Redesigning a Minibinder Against Peptidoglycan-Associated Lipoprotein

The target is peptidoglycan-associated lipoprotein from Pseudomonadota, and the binder is a 66-residue minibinder.

Target sequence: MRNVKSIAFIISSAALLAACSSPVKVTEPAPVVESKPTDTTPQADNTRSVAPVETKSLDPLDDPQGVLAQRSVYFDFDSYVVREDGKSVVSNHAGYLTKNTSRNILVQGNTDERGGAEYNLALGQKRAEAVKRSLVALGVSDAQVEAVSLGKEKPKATGSNEEAWAQNRRADIVYK

Starting binder sequence: QVYDYEFESKEAFYEALEYFKENARELYIDDGRYIAYFIWTDENGNRYLVRLFSEDGRFYMRLYEL

The two are predicted to dock like this:
Amino acid sequence: MRNVKSIAFIISSAALLAACSSPVKVTEPAPVVESKPTDTTPQADNTRSVAPVETKSLDPLDDPQGVLAQRSVYFDFDSYVVREDGKSVVSNHAGYLTKNTSRNILVQGNTDERGGAEYNLALGQKRAEAVKRSLVALGVSDAQVEAVSLGKEKPKATGSNEEAWAQNRRADIVYK
Amino acid sequence: QVYDYEFESKEAFYEALEYFKENARELYIDDGRYIAYFIWTDENGNRYLVRLFSEDGRFYMRLYEL
Repeated sequence: MRNVKSIAFIISSAALLAACSSPVKVTEPAPVVESKPTDTTPQADNTRSVAPVETKSLDPLDDPQGVLAQRSVYFDFDSYVVREDGKSVVSNHAGYLTKNTSRNILVQGNTDERGGAEYNLALGQKRAEAVKRSLVALGVSDAQVEAVSLGKEKPKATGSNEEAWAQNRRADIVYK
Repeated sequence: QVYDYEFESKEAFYEALEYFKENARELYIDDGRYIAYFIWTDENGNRYLVRLFSEDGRFYMRLYEL
């Protein structure tokens, strides 16, 4: 009874992994001492400002108008060559990753629906690896980047037409 | 979402491998890094790409949410 439950439980709780046998979490080193940069002390008035404390600046990853908001690199049909319009995306993320060496990413390679699942898994892997190589060539540590293929299994757009297929031919940069 | 799991033993790893071979669609890709790939749907209908692999004598499963 417990044997079936134990395998099924591990698999059924995949969303919660590492419950009993996988204790290794990437330890986020959070001891960045945030120096408080303020300071021009306002000698202003009698208003007792108890602490309008700016706890920190926003993470550039969370800026929807920043250069890191673009997380996808697109490919031509049956190609794993990073296009010119993807090079700035790669460069911007490389700039962030080299300054934030504790950050890790997945590069998830994707394809459109045409072709078999195994072919597309291989093509997606080549797309992800091409982006990874570009990041590493720009100074990102190999250890910060995992390249993985999702093949055709996670479409961004639906439809059997070039507009949808072009959106699906992509590699996504996913921060862990 | 990505989920990581380290198996307690080789035997536990092969039990999981047999489970996925019977309960998921196996895909093959020769990338030199992973032993097996599966497209798996859990009891709640969530889909995952599952990678089973070994490294330095230890055994792992990694799930990528689809």

Every structure and every outcome described here was computed by modelling the complex and judging its interface; nothing was measured in a laboratory.

Round 1 tested D42S/L63K, and predicted affinity for the target worsened. D42 sits in the binder's strand 3 and L63 in strand 5. Neither the starting design nor the variant gave a pose reliable enough to read contacts from, so the cause stays open. L63K does replace a greasy side chain with a charged one, which may have been costly. The starting design remained the running best.

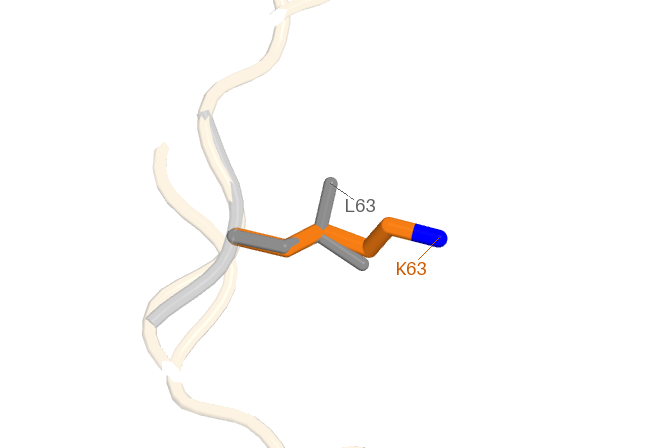
Close-up of L63K, with the old side chain gray, the new one orange and the target's residues blue; the old binder is laid onto the new pose, and no target residue is close enough to be drawn. Each close-up shows one of several predicted models, with close polar atoms joined by dashes; the description keeps to bonds found in a majority of the models.

In round 2, when E6A/E15F was introduced, the complex was predicted to be no different. Both substitutions removed an acid, one from strand 1 and one from helix 1, leaving a small alanine and a large aromatic ring. With the pose still unreliable, no contact can account for the tie, and neither change was kept.

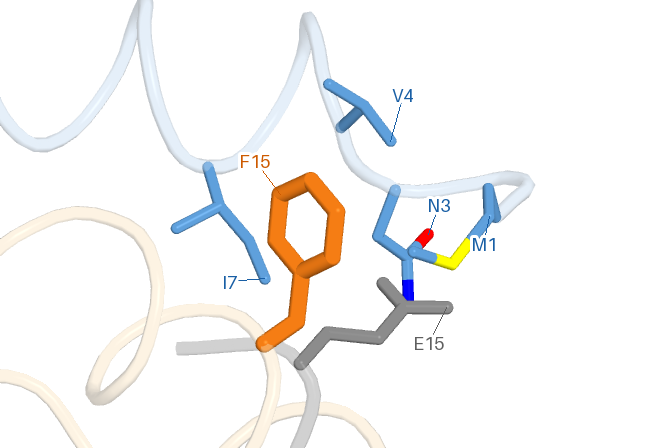
Close-up of E15F, with the target's M1, N3, V4 and I7.

For the L27S/I29K variant of round 3, the predicted binding affinity declined. Both residues belong to strand 2, and both substitutions traded a hydrophobic side chain for a polar or charged one. A loss of greasy surface would fit the result, but no dependable contacts were available to confirm it. The starting design stood.

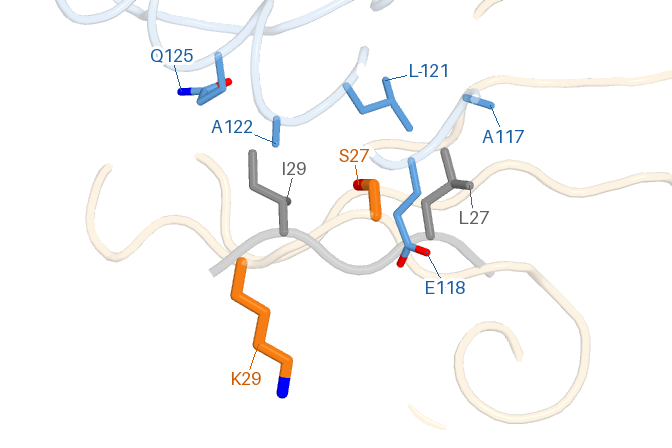
Close-up of L27S and I29K, with the target's A117, E118, L121, A122 and Q125.

In round 4, the binder carrying Y28V/I39L was computed to bind unfavorably compared with the running best. I39L, in strand 3, exchanged two hydrophobic side chains of equal size. Y28V, in strand 2, was the larger chemical change, since it removed an aromatic ring and a hydroxyl. That makes it the likelier cost, though the pair was never separated and the pose was again unclear. Neither was carried forward.

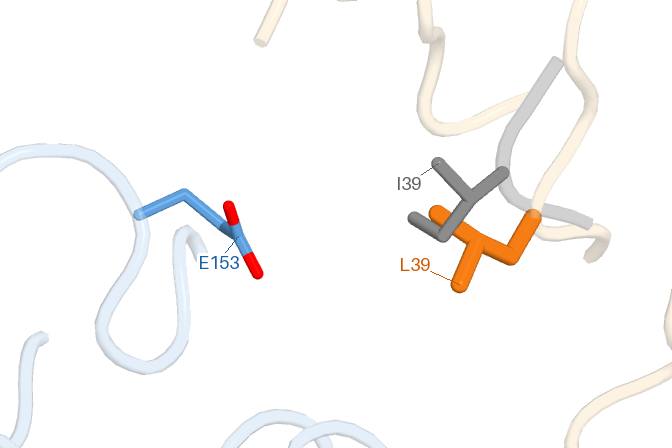
Close-up of I39L, with the target's E153.

The round 5 binder, bearing R25K/Y34F/L66E, was predicted to engage the target less tightly than the running best did. R25K kept its positive charge and Y34F lost only a hydroxyl, whereas L66E put an acid in place of a hydrophobic residue in the final loop. The last is the most drastic change, but without a trustworthy pose the blame cannot be assigned. All three were dropped.

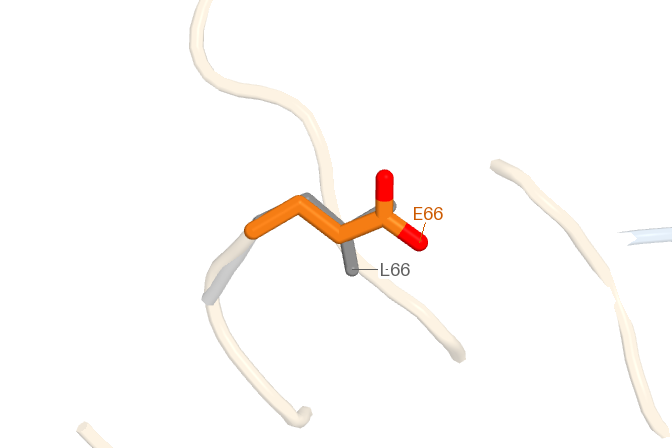
Close-up of L66E, with the old binder laid onto the new pose; no target residue is close enough to be drawn.

Round 6 tested F20L/E26A/F38I, and predicted affinity for the target was maintained. F20 (helix 1) and F38 (strand 3) gave up their rings for smaller hydrophobic side chains, while E26 (strand 2) lost its charge. Any gains and losses may have cancelled, but the contacts could not be read. The running best did not change.

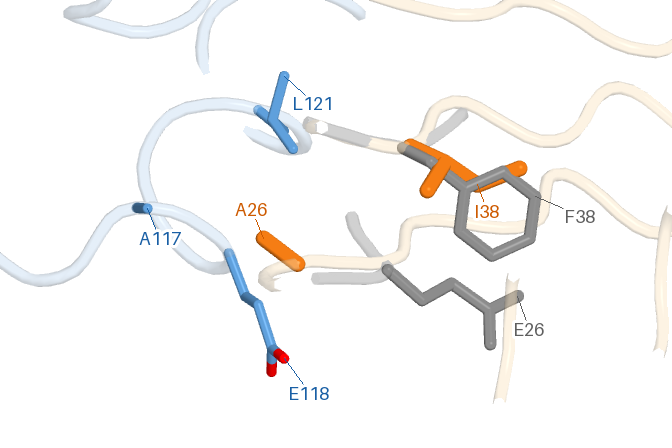
Close-up of E26A and F38I, with the old binder laid onto the new pose and the target's A117, E118 and L121.

In round 7, when E8F/L27N/L49I was introduced, the complex was predicted to be about as tight as before. This time the contacts could be read. F8 lay against the target's S13, A14 and A15, and its backbone hydrogen-bonded with that of S13. N27 made only slight contact with the target's E118, and I49, in strand 4, rested on L150 and E153. Why these contacts brought no net gain is not evident. The starting design was retained.

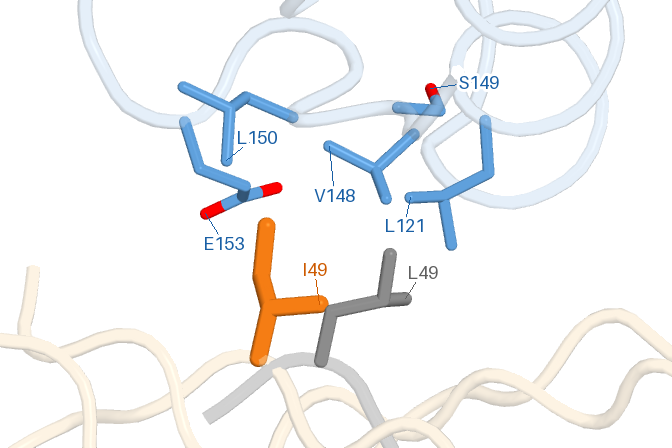
Close-up of L49I, with the target's L121, V148, S149, L150 and E153.

For the L27V/L49I variant of round 8, the predicted binding affinity improved. V27 packed on the target's E118 and L121, and I49 sat against L150. Round 7 had also contained L49I, but with asparagine at 27 and phenylalanine at 8. Nonpolar valine probably suits L121 better than asparagine does, although the absence of E8F could also matter. Both substitutions were adopted, giving a new running best.

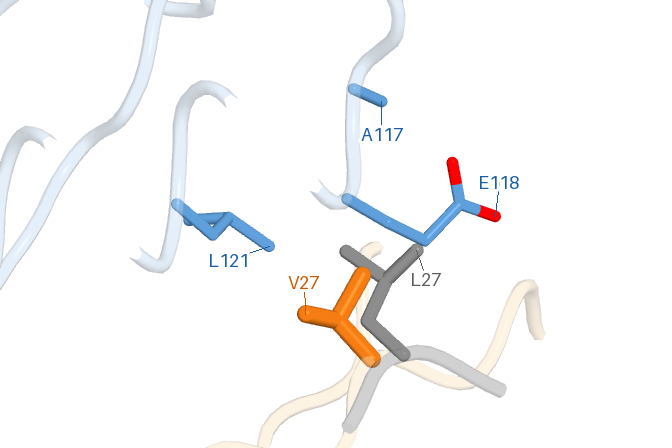
Close-up of L27V, with the target's A117, E118 and L121.

In round 9, the binder carrying A16V/E26H/Y64K was computed to bind far less favorably than the running best. A16 and E26 had made no steady contact with the target. Y64, in strand 5, had packed on L106 and V148 and hydrogen-bonded to E146. The variant had no dependable pose. Lysine cannot supply tyrosine's aromatic surface, a plausible part of the loss, but three changes were made at once. None was kept.

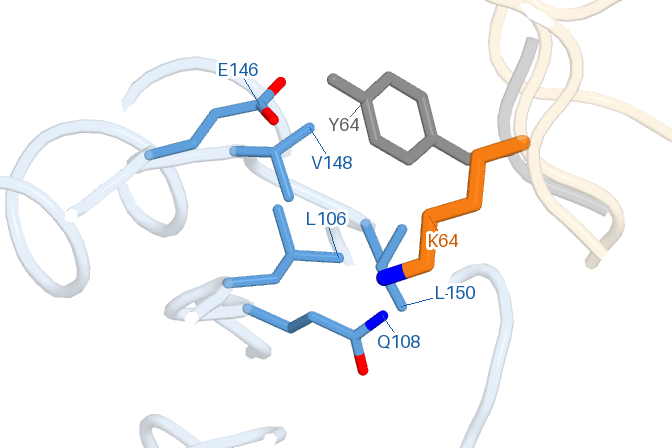
Close-up of Y64K, with the variant laid onto the earlier design's pose and the target's L106, Q108, E146, V148 and L150.

The round 10 binder, bearing V2T/E26A/R51K, was predicted to engage the target more tightly than the running best did. T2 formed a backbone-to-backbone hydrogen bond with the target's C20, where V2 had only grazed L106. A26 came lightly against A117 and E118. K51 preserved what R51 had done: a salt bridge with E146 and a hydrogen bond to the backbone of A147. Elsewhere Y28 now packed on L121 and A122, and Y37 on Q125, while V27 lost its contacts. Removing an acid near E118 may have eased repulsion, but the three effects cannot be separated. All three joined the running best.

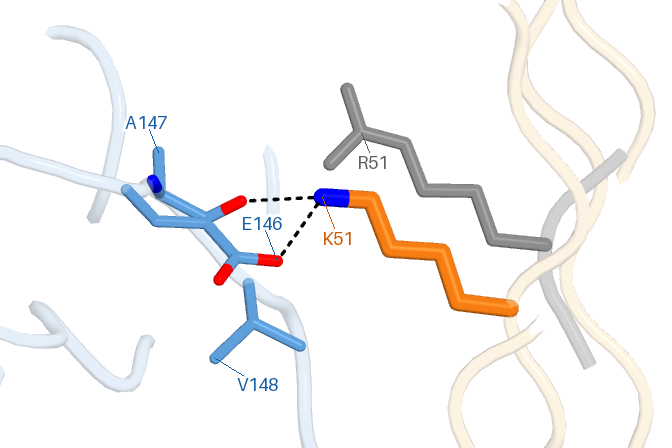
Close-up of R51K, with the target's E146, A147 and V148.

Round 11 tested Y5I/R25Y, and predicted affinity for the target worsened greatly. Y5, in strand 1, had packed on I11, A14, A15 and L16; I5 reached only I10 and A14. R25 had held a salt bridge with E153, which Y25 exchanged for packing on L106, V148 and L150 and a hydrogen bond to Q108. The binder also shifted, losing backbone hydrogen bonds from T2 and D4. The lost ring and the lost charge pair both fit the decline. The running best stayed in place.

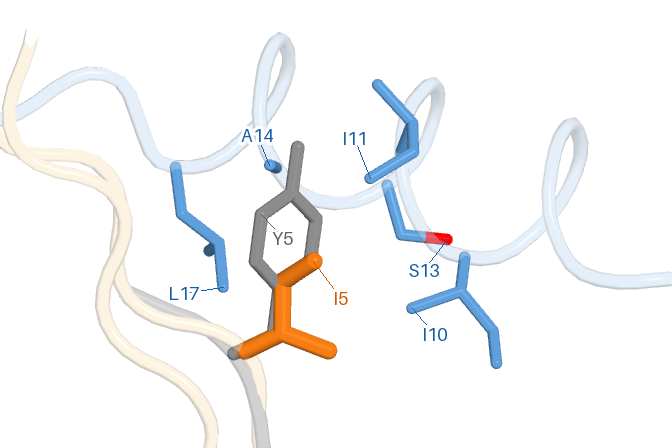
Close-up of Y5I, with the old binder laid onto the new pose and the target's I10, I11, S13, A14 and L17.

In round 12, when E6Q/Y37G was introduced, the complex was predicted to be much weaker. E6 had packed on the target's L17 and made a backbone hydrogen bond with A15. Y37, in strand 3, had packed on L121, Q125, V148 and S149, with hydrogen bonds to Q125 and the backbone of S149. No reliable pose remained. Glycine has no side chain to replace Y37's contacts, which probably contributed. Both changes were discarded.

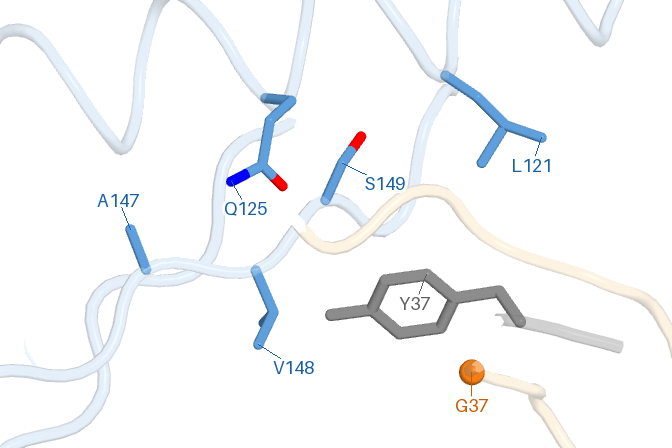
Close-up of Y37G, with the target's L121, Q125, A147, V148 and S149.

For the Y28W/E65R variant of round 13, the predicted binding affinity declined. Y28 had rested on L121 and A122; W28 rested on A122 and Q125. Position 65, in strand 5, only brushed the target's K154 before and after, but its charge went from opposite to like, which may have hurt. The pose moved too, giving up backbone hydrogen bonds from T2 and D4 while Y5, E15 and Y19 gained packing on I10, I7 and I11. The substitutions went no further.

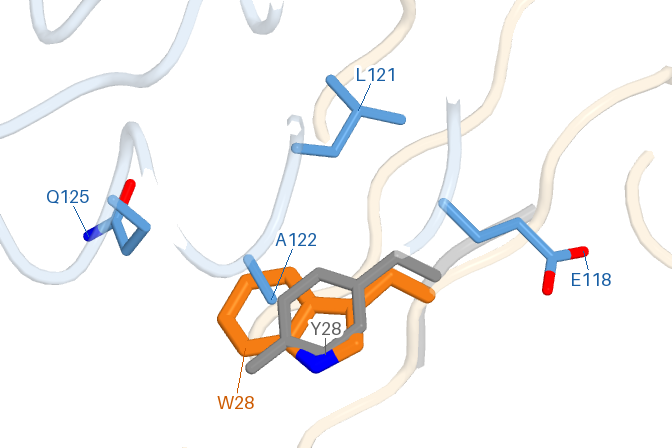
Close-up of Y28W, with the target's E118, L121, A122 and Q125.

In round 14, the binder carrying E6R/A12S/K51E was computed to bind far less favorably than the running best. E6 had its contacts with A15 and L17, A12 merely grazed S13, and K51 paired with E146. The variant gave no dependable pose. K51E would set an acid against the target's acidic E146, a likely source of repulsion, though the other two changes may share the blame. None was retained.

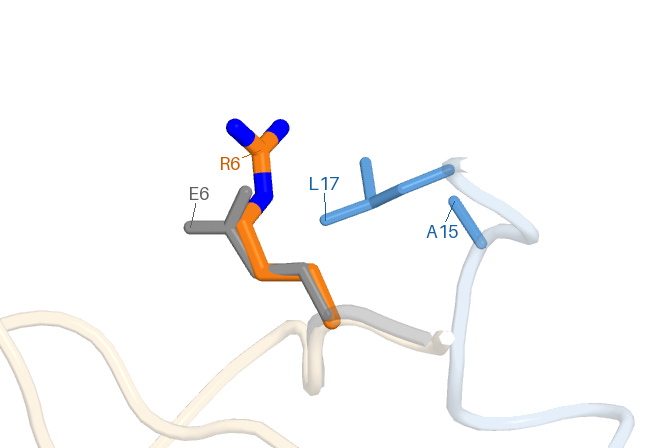
Close-up of E6R, with the variant laid onto the earlier design's pose and the target's A15 and L17.

The round 15 binder, bearing A12E/Y37M, was predicted to engage the target far more tightly than the running best did. E12, in helix 1, packed on I10. M37 kept Y37's packing on Q125, V148 and S149 but lost L121 and both hydrogen bonds. The pose shifted: Y5 gained I10, A26 gained A117 and Y28 gained Q125, while T2 and D4 lost backbone hydrogen bonds. These mixed changes do not fully explain so large a gain, nor show which substitution drove it. Both entered the running best.

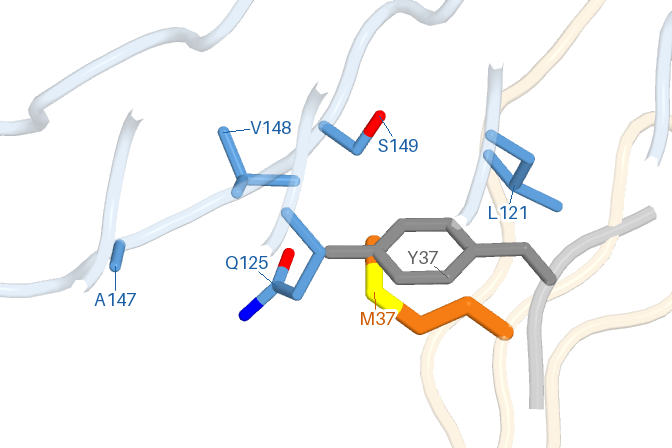
Close-up of Y37M, with the target's L121, Q125, A147, V148 and S149.

Round 16 tested F20L/R62K, and predicted affinity for the target worsened. L20 still packed on I11, as F20 had, and K62 kept the packing and salt bridge with E146. However, K62 also lay near the target's K176, and that like charge may have offset new contacts made by Y19, R47 and Y48. The running best kept F20 and R62.

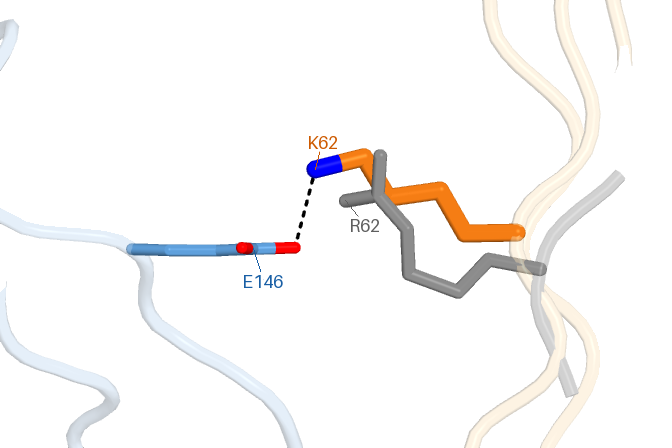
Close-up of R62K, with the target's E146.

In round 17, when Q1S/D31F was introduced, the complex was predicted to be no different. S1 gained a hydrogen bond to the backbone of A18 and packing on S22, where Q1 had no steady contact. F31, in a loop, touched the target no more than D31 had. Y3 and W40 gained packing on A14 and A15, and Y19 exchanged I7 for A8. The contacts do not show why these additions failed to help. Neither substitution was adopted.

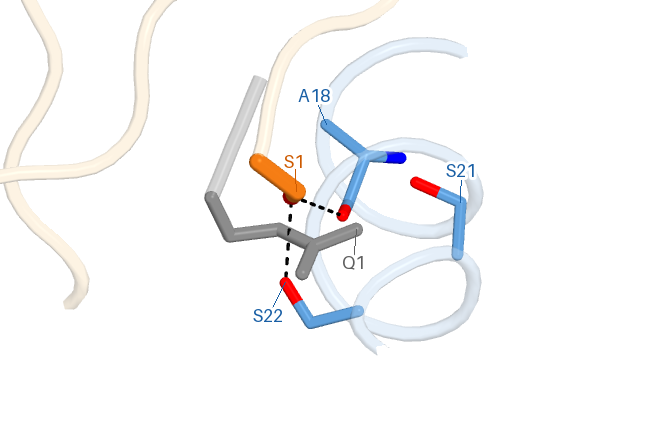
Close-up of Q1S, with the target's A18, S21 and S22.

For the E12L/W40Y/L66E variant of round 18, the predicted binding affinity declined sharply. E12 had packed on I10, W40 on I11, and L66 on E153 and K154; afterward no pose was reliable. L66E would bring an acid beside E153, which may be unfavorable even with K154 nearby, but the three changes cannot be told apart. The running best was left unchanged.

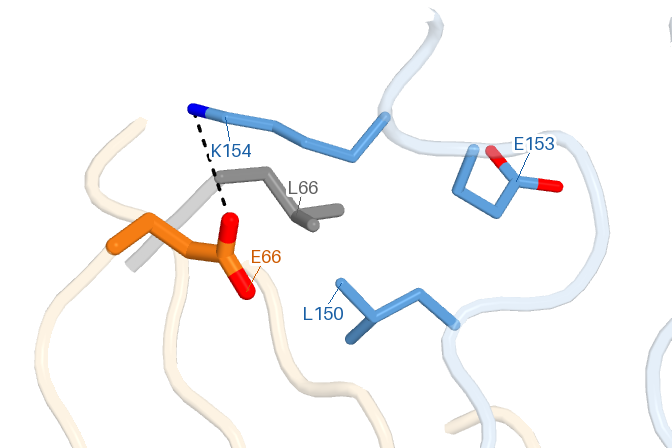
Close-up of L66E, with the target's L150, E153 and K154.

The overall best was therefore the round 15 design, which carries V2T, A12E, E26A, L27V, Y37M, L49I and R51K. It was predicted to bind far better than the starting design, with a confident interface.

Final binder sequence: QTYDYEFESKEEFYEALEYFKENARAVYIDDGRYIAMFIWTDENGNRYIVKLFSEDGRFYMRLYEL

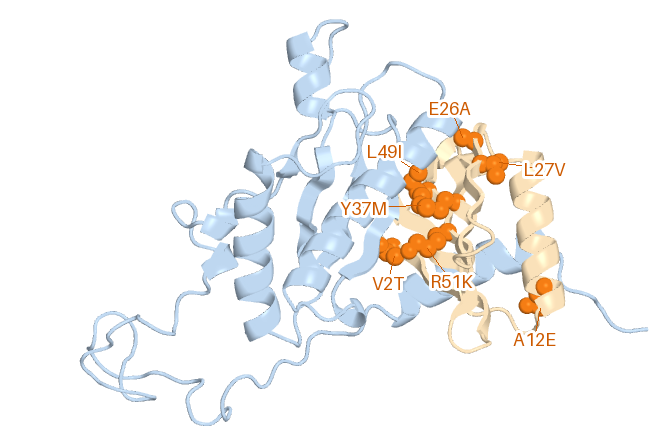
The whole final complex, with the target pale blue, the binder pale orange and the side chains that differ from the start shown as orange spheres.

What the predictions favor is a greasy, largely aromatic face bordered by positive charges. Y3, Y5, F7, Y19, F20, W40 and M61 cover the target's hydrophobic helix from I7 to L17. Y28, M37 and I39 serve the second patch, around L121, Q125 and V148, while I49 covers L150. Around them, K51 and R62 pair with E146, R25 and R47 with E153, and R33 with E129. Y64 combines packing with a hydrogen bond to E146.

The predictions advise against an acid at 51, lysine at 64 and glycine at 37, and against giving up the aromatic ring at 5 or the positive charge at 25. Valine and tryptophan at 28 and glutamate at 66 also appeared only in weaker variants. Small, uncharged alanine is acceptable at 26, near E118, and glutamate at 12 was part of the largest gain. Every one of these substitutions was tested alongside others, so each lesson is a lead to test singly, not a settled rule.